Q: The target is an ACT domain-containing protein from an Acidobacteriota bacterium, with this sequence: MPKTTQLTVSCENCPGTLARIAGILGKAKVNVLAFNASSAGAMGYIQFVVDNVKKAKKALTSEGISCYEELVLHVTLPNVPGALARFARKLAAKDINIGAGYQTTAKGSGRASVVLAVSHLDSAARTR

The starting minibinder is: SIRALFQKLIDKLKAASEGQVPAALREIVDDFREHPGVTPSSFKLFFGMVADSGLPKKQMLRLHNAFIKFIQEKPSTDAEADALVDRVLRTRQ

Folding the sequences together gives this model.
């Protein structure tokens, strides 16, 4: 149910990198619904959830940028204190490991959008 | 172990002169093909080990892109592995 495709790209860790890659997606009319950018030294990677995976992959490949797909959990939680902790405890009770997580939430919104890269995705997707 | 594999691959590229890089990358892709632990779940470990390796930035990018293309393309023939290496060598121009 709440499964989605995450795209991962490797990149340089320097000024302008996110702008260039996000710009490629924007020119292709692809909306970034959530992202995570991480780095170590001179290198970085960016993980995206987008509204059109096929268009995103085509646009990135056309610019010489490789990406890979991974299925992840994409859930909506109440935007209140404790909601993330309660959901994470349910995953832990099922022995599901969370390898990466990122959240997008607008101030005043009653909902939070959470992306979690997990072990045992099918079991995680059944968690309420 | 997957850590031992990743360290071996890094060492192969560190030892390669520029003219030896295509062959070293091809061996790396072959090692990826043989190891069941080379999956999206091991990307962050590979990324971190490569970033901490002391390799030139160009070679770090080549390793990261080889991993990413491997996951994306899952080459099953020698011709596919050769093509992957060629694309890695041309990436980030």
């Amino acid at each position: 149910m709440p499964k989605t495709t995450q795209l991962t790209v490797s990149c340089e860790n320097c000024p302008g990198t996110l702008a260039r890659i996000a710009g490629i997606l924007g020119k292709a009319k692809v909306n970034v619904l959530a992202f995570n950018a991480s780095s170590a030294g001179a290198m970085g990677y960016i993980q995206f959830v987008v509204d059109n995976v096929k268009k995103a992959k085509k646009a990135l490949t056309s610019e010489g940028i490789s990406c890979y797909e991974e299925l992840v959990l994409h859930v909506t939680l109440p935007n209140v204190p404790g909601a993330l902790a309660r959901f994470a405890r349910k995953l832990a009770a099922k022995d599901i490991n969370i390898g990466a997580g990122y959240q997008t939430t607008a101030k005043g919104s009653g909902r939070a959008s959470v992306v979690l890269a997990v072990s045992h995705l099918d079991s995680a997707a059944r968690t309420r | 172990s997957i850590r031992a594999l990743f360290q071996k691959l890094i060492d192969k590229l560190k030892a390669a002169s520029e003219g030896q890089v295509p062959a070293a990358l091809r061996e790396i892709v072959d090692d990826f093909r043989e190891h069941p632990g080379v999956t999206p779940s091991s990307f962050k470990l590979f990324f971190g080990m490569v970033a901490d390796s002391g390799l030139p930035k160009k070679q770090m990018l080549r390793l990261h892109n080889a991993f990413i293309k491997f996951i994306q393309e899952k080459p099953s023939t020698d011709a596919e592995a050769d093509a992957l290496v060629d694309r890695v060598l041309r990436t980030r121009q």

A: All structures and changes in binding discussed here are computed predictions, not measurements.

Q: Binder Ile71, on helix 4, rests against the target's Tyr68. What does I71W do?

A: It is predicted to bind worse, so the starting sequence remains the working design. The variant has no reliable placement on the target. Tryptophan may simply be too bulky for the space beside Tyr68.

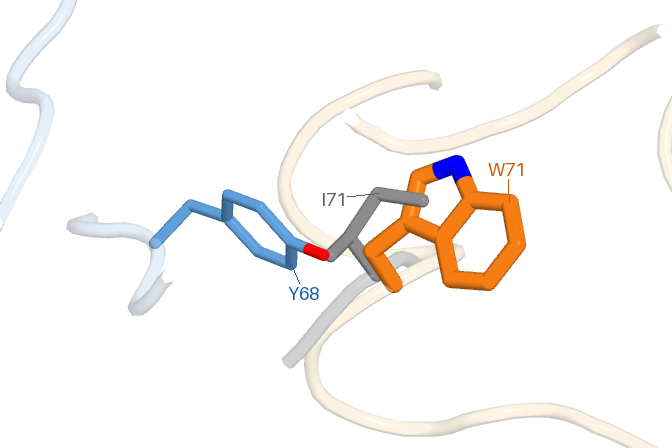
I71W beside target Tyr68, with the old side chain in gray, the new one in orange and the target in blue. Each close-up shows one of several predicted models, with close polar atoms joined by dashes; only those that persist from model to model count as bonds in the text.

Q: What about F47M+N65S? Binder Phe47, on helix 3, lies against target Ser39, Ala40, Met43, Gly44 and Tyr45, while Asn65, on helix 4, has no steady partner.

A: The pair underperforms in silico and is set aside. Its binding geometry is uncertain. Losing a broad aromatic face over that patch is a plausible cause, though the two replacements cannot be judged separately.

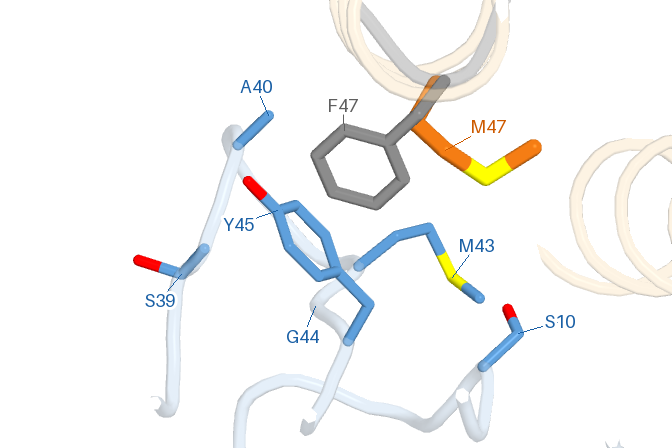
F47M among target residues including Ala40, Met43 and Tyr45.

Q: Arg92 sits in a loop at the binder's end, with no consistent target contact. Does R92N matter?

A: It is predicted to be tolerated, with no gain, and is not kept. Asn92 finds no partner either. The salt bridge from binder Lys57 to target Glu12 disappears, which the local contacts do not explain.

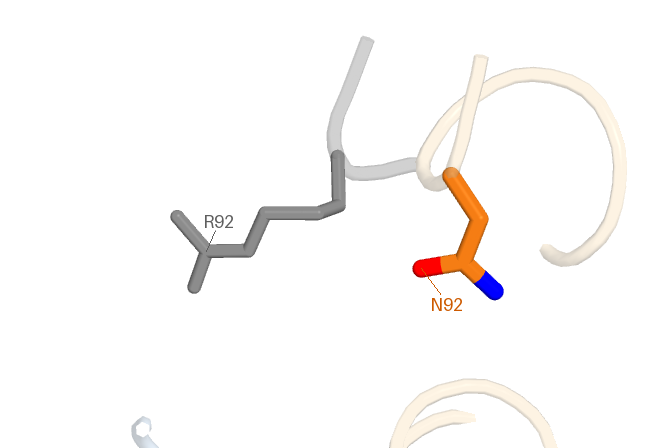
R92N, with the old binder laid onto the new pose and no target residue near enough to draw.

Q: How does N65D fare, given that binder Asn65 makes no steady contact?

A: This replacement is predicted to be advantageous and enters the working design. Asp65 hydrogen-bonds to Ser66 in a target loop, while binder Lys69 stops packing against that serine but keeps its hydrogen bond. A carboxylate is a good acceptor for a hydroxyl, which may account for the gain.

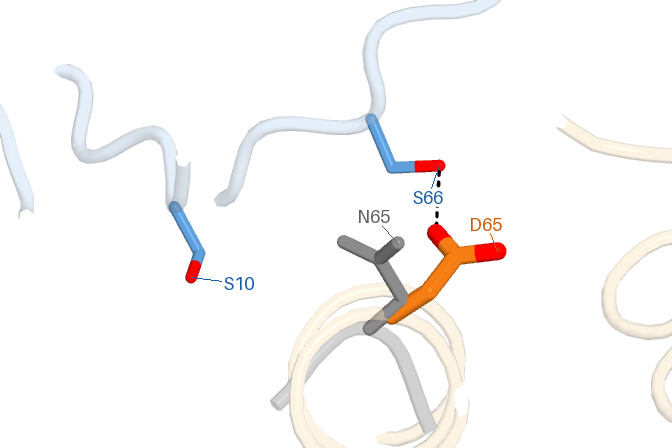
N65D with target Ser10 and Ser66.

Q: Binder Ala51, on helix 3, now touches target Ala40 and Met43. What happens with A51L?

A: It is predicted to destabilize the complex severely, so alanine stays. No dependable bound arrangement emerges. The helix probably approaches the target too closely here to make room for much more than a methyl group.

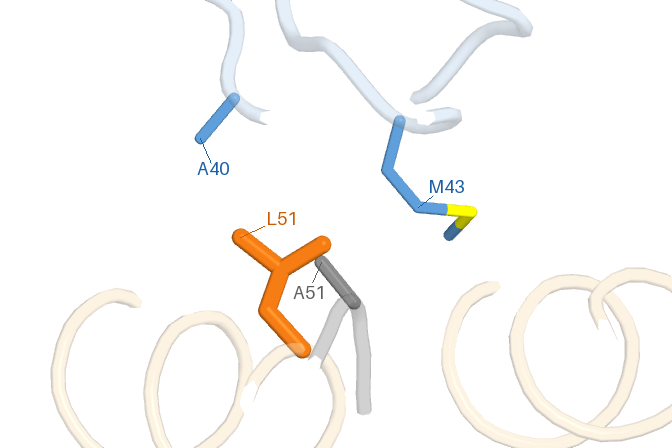
A51L next to target Ala40 and Met43.

Q: And D65M, which replaces the binder aspartate bonded to target Ser66?

A: That variant underperforms the working design by a wide margin in silico, and Asp65 stays. Its contacts cannot be assigned with confidence. Methionine is longer and a poor hydrogen-bond acceptor, so it probably suits this polar spot badly.

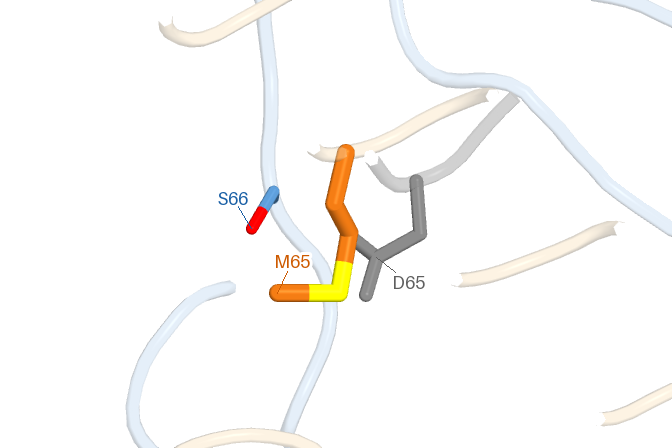
D65M beside target Ser66.

Q: Binder Lys57, on helix 4, forms a salt bridge with target Glu12, and Arg92 still has no partner. What comes of K57Y+R92Q?

A: Binding is predicted to be worse, and neither replacement is kept. The variant's position on the target is unclear. A rigid ring may fit poorly where the flexible lysine reaches Glu12. The tolerance of R92N points toward position 57 as the cause, without proving it.

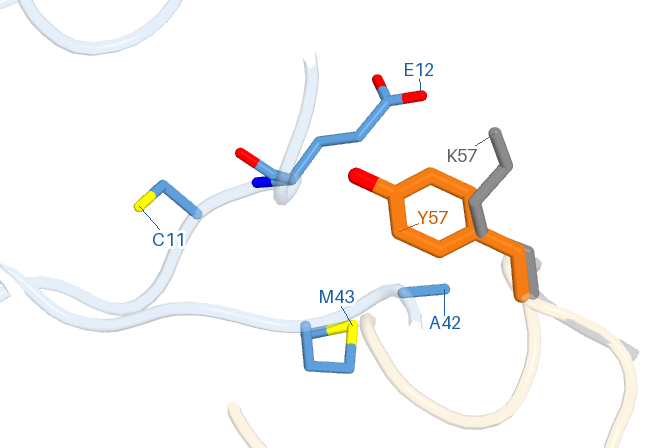
K57Y near target Cys11, Glu12, Ala42 and Met43.

Q: K44M+F47L changes binder helix 3, where Lys44 leans on target Tyr45 and Phe47 covers the patch from Ser39 to Tyr45. How does it compare?

A: The combination is predicted to be highly damaging and is dropped. It yields no trustworthy pose. Both new side chains are hydrophobic, which suggests that this surface needs something more specific, perhaps the ring's flat shape or the lysine's polar tip.

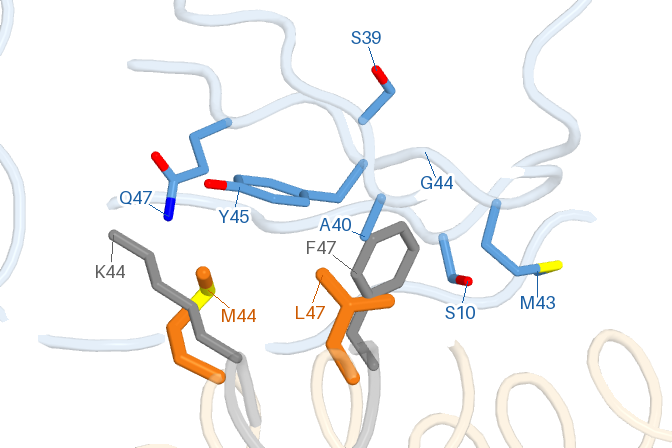
K44M+F47L with target residues including Met43, Gly44, Tyr45 and Gln47.

Q: Binder Lys69, on helix 4, hydrogen-bonds to target Ser66. What does K69L do?

A: It is predicted to stabilize the complex, and it joins N65D in the working design. Leu69 nestles against Ser66, and binder Asp65 loses its hydrogen bond there. Meanwhile, binder Gln72 gains contact with target Tyr68 and hydrogen bonds to the backbone and side chain of Glu69. The benefit may come partly from the helix settling in a way that favors Gln72.

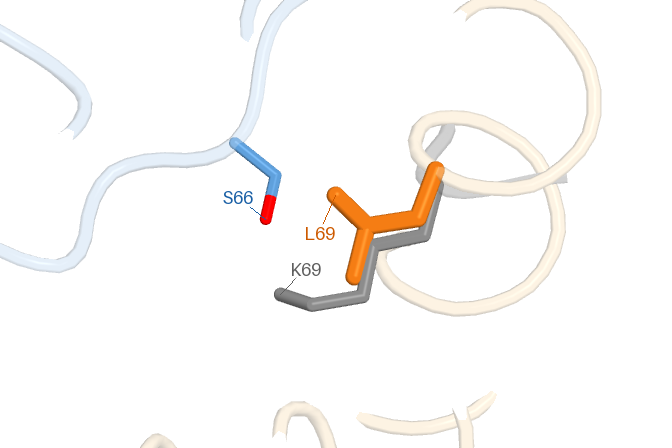
K69L beside target Ser66.

Q: What about Q72I, at the binder glutamine that now meets target Tyr68 and Glu69?

A: The variant is predicted to bind far worse, so Gln72 remains. Its bound geometry is unresolved, but an isoleucine side chain cannot form hydrogen bonds, and losing those to Glu69 is the likely cost.

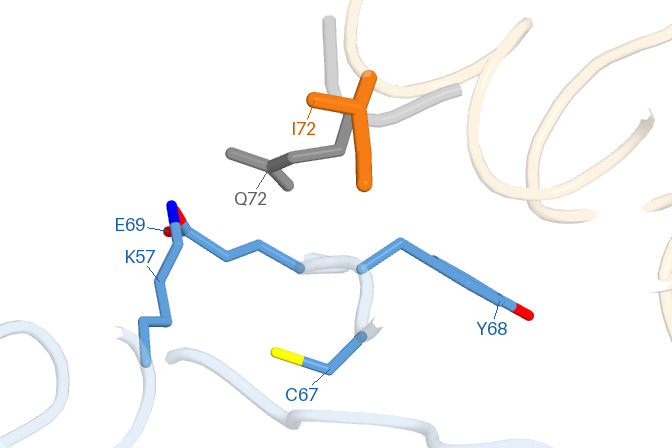
Q72I with target Lys57, Cys67, Tyr68 and Glu69.

Q: Thr91, on binder helix 5, only grazes target Gly64. How does T91L fare?

A: It is predicted to be tolerated but brings no advantage, so it is not carried forward. Leu91 makes fuller contact with Gly64, and the hydrogen bond from binder Asp65 to target Ser66 returns. Added contacts apparently need not add up to a net gain.

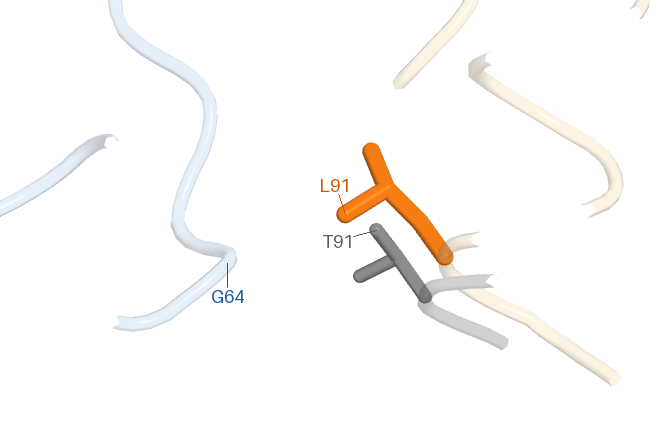
T91L next to target Gly64.

Q: Back at binder Ala51, against target Ala40 and Met43, what does A51I give?

A: It underperforms heavily in silico and is discarded. Ile51 still touches Ala40 and Met43, so the contacts alone do not explain the loss. Taken with the leucine result, it suggests crowding at a site suited to a small side chain.

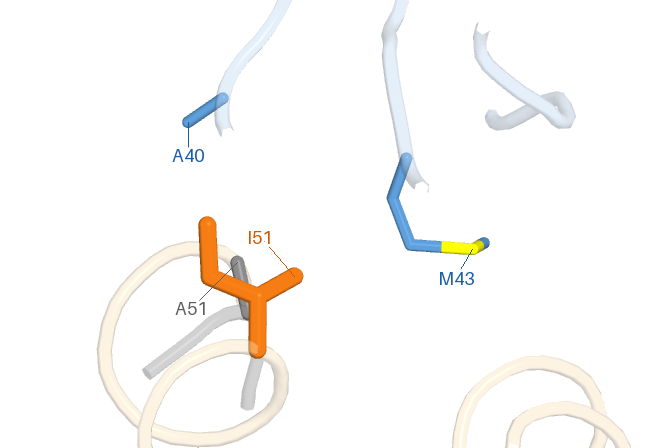
A51I with target Ala40 and Met43.

Q: Binder Phe47 now covers target Ala40, Met43, Gly44 and Tyr45. Ile68, on helix 4, sits among target Val9, Ser10, Ser66, Cys67 and Tyr68. What happens with F47I+I68E?

A: Together they are predicted to destabilize the complex greatly, and the working design is unchanged. No convincing placement emerges. The variant removes an aromatic ring and probably buries a negative charge, and either could be responsible.

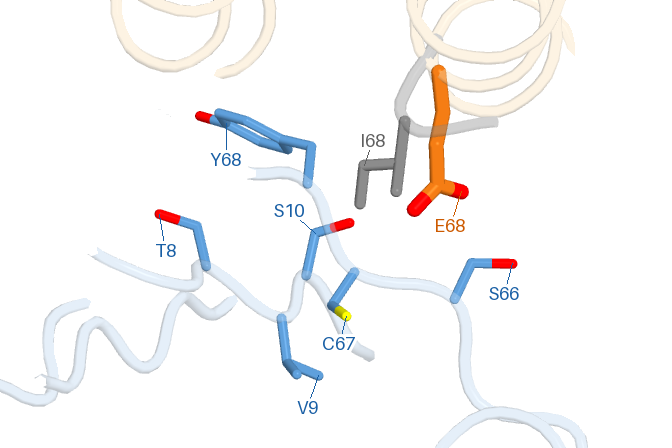
I68E among target residues including Val9, Ser10, Cys67 and Tyr68.

Q: And I68R alone, replacing the binder isoleucine in that same niche?

A: It is predicted to be very damaging, so Ile68 stays. The new contacts are uncertain. Arginine is long and charged, and the target residues lining this site offer no opposite charge, so burying it is probably costly.

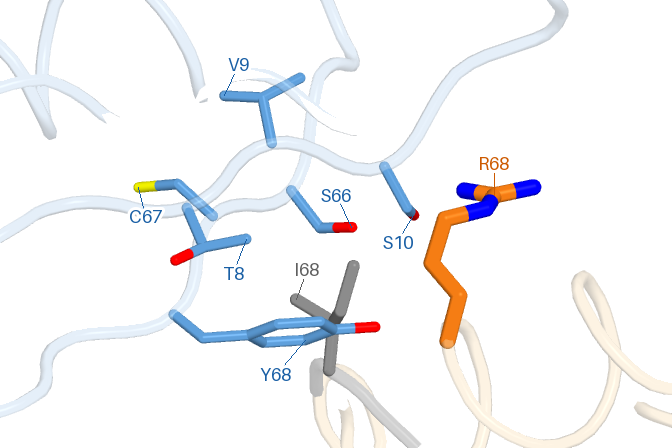
I68R with target Thr8, Val9, Ser10, Ser66, Cys67 and Tyr68.

Q: K57Q+H64L alters binder helix 4. Lys57 lies against target Glu12 in a salt bridge, while His64 hydrogen-bonds to target Ser10 and touches both it and Met43. What is the result?

A: This variant outperforms the working design in silico and takes its place. Gln57 contacts Glu12 and Met43 and hydrogen-bonds to the backbone of target Ala42, while Leu64 rests on Ser10. The new backbone bond may offset the lost salt bridge, and leucine favors helices and is easier to bury than histidine. Neither replacement can be credited alone.

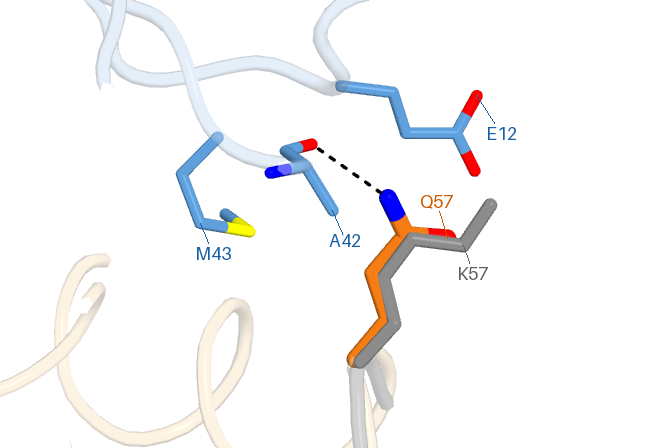
K57Q with target Glu12, Ala42 and Met43.

Q: Binder Ile68 still touches target Val9, Ser10, Ser66, Cys67 and Tyr68. What does I68H do?

A: Histidine is predicted to be tolerated, performing about the same, so isoleucine is retained. His68 keeps those neighbors, reaches target Thr8, and hydrogen-bonds to the Thr8 backbone and to Ser10. It is more compact than arginine and can be neutral, and its hydrogen bonds may repay the cost of burying a polar ring.

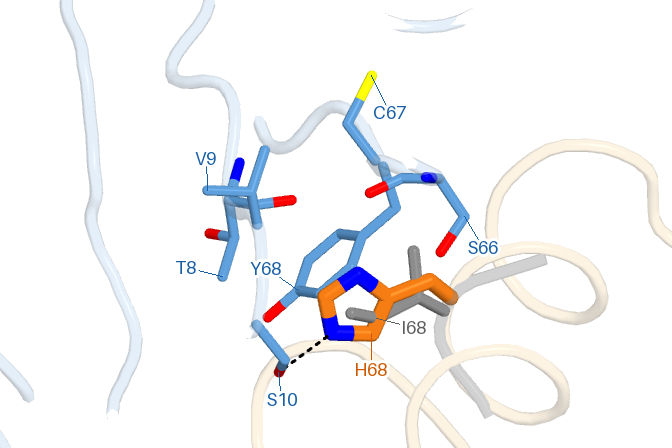
I68H among target residues including Thr8, Ser10 and Tyr68.

Q: How about I68T+L69P, with binder Ile68 in that niche and Leu69 against target Ser66?

A: The pair is predicted to bind much worse and is not adopted. How it would sit on the target is unclear. Proline probably disrupts helix 4, and threonine may underfill the niche, but their effects cannot be separated.

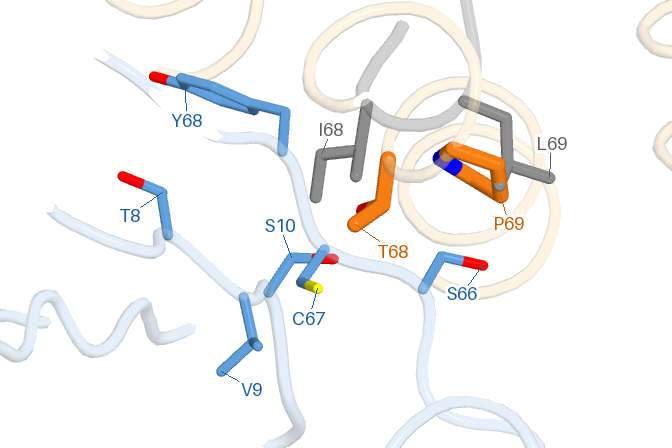
I68T+L69P laid onto the earlier design's pose, with target residues including Ser10, Ser66 and Tyr68.

Q: Binder Ile71 still leans on target Tyr68. What follows from I71E?

A: It is predicted to be severely damaging, and Ile71 is kept. Glu71 still touches Tyr68, but binder Gln72 loses its hydrogen bonds to target Glu69. A carboxylate is probably a poor partner for the ring and may also repel Glu69. Alongside the tryptophan result, this suggests a preference for a medium-sized hydrophobic residue.

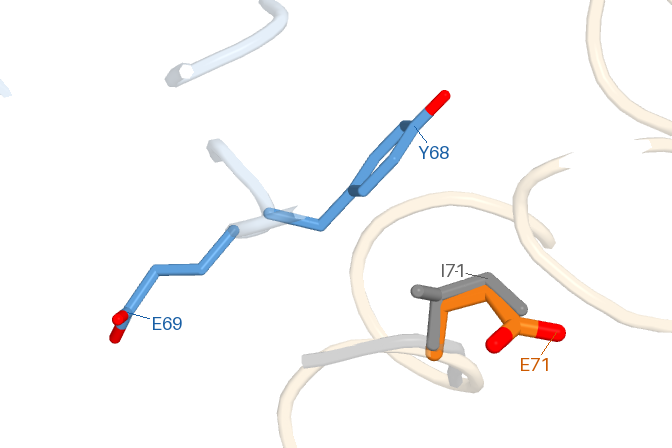
I71E with target Tyr68 and Glu69.

Q: Which design comes out best overall?

A: The one carrying K57Q+H64L+N65D+K69L. It is predicted to bind far better than the starting design, and its interface is modelled with confidence. Its sequence is: SIRALFQKLIDKLKAASEGQVPAALREIVDDFREHPGVTPSSFKLFFGMVADSGLPQKQMLRLLDAFILFIQEKPSTDAEADALVDRVLRTRQ

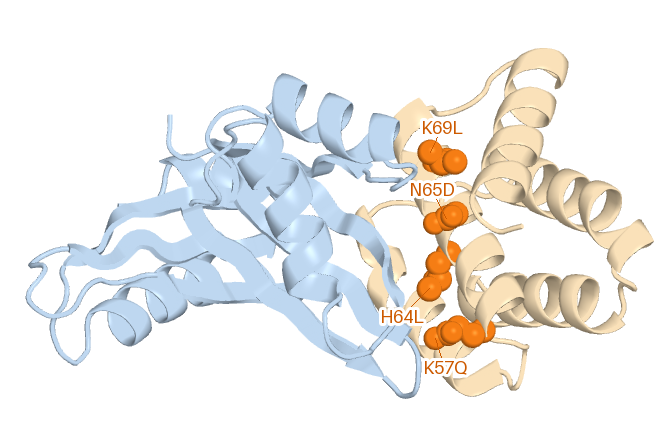
The whole final complex, with the target in pale blue, the binder in pale orange and the side chains that differ from the start as orange spheres.

Q: What does this target want from a binder?

A: The predictions favor an interface carried by binder helices 3 and 4. On helix 3, they favor aromatic Phe47 over target Ala40, Met43, Gly44 and Tyr45, although that ring is only ever replaced alongside another residue. Position 51 does best small. Binder Pro40, Phe43 and Lys44 extend the contact around target Tyr45 and Tyr68, and Met60 and Leu61 on helix 4 meet target Met43, but no variant isolates their roles.

Elsewhere on helix 4, the predictions favor Gln57 and Leu64 as a pair, facing the target's Ala42 loop and Ser10. Near target Ser66, they favor leucine at 69 and aspartate at 65, although the aspartate's hydrogen bond comes and goes and is absent from the final model. Position 68 suits isoleucine or a hydrogen-bonding histidine, 71 suits isoleucine against target Tyr68, and 72 suits a glutamine that can bond to target Glu69. The single replacements at binder positions 91 and 92 make little difference.

The predictions argue against added bulk at 51 or 71, charge at 68 or 71, hydrophobic replacements for Asp65 or Gln72, and probably proline within helix 4.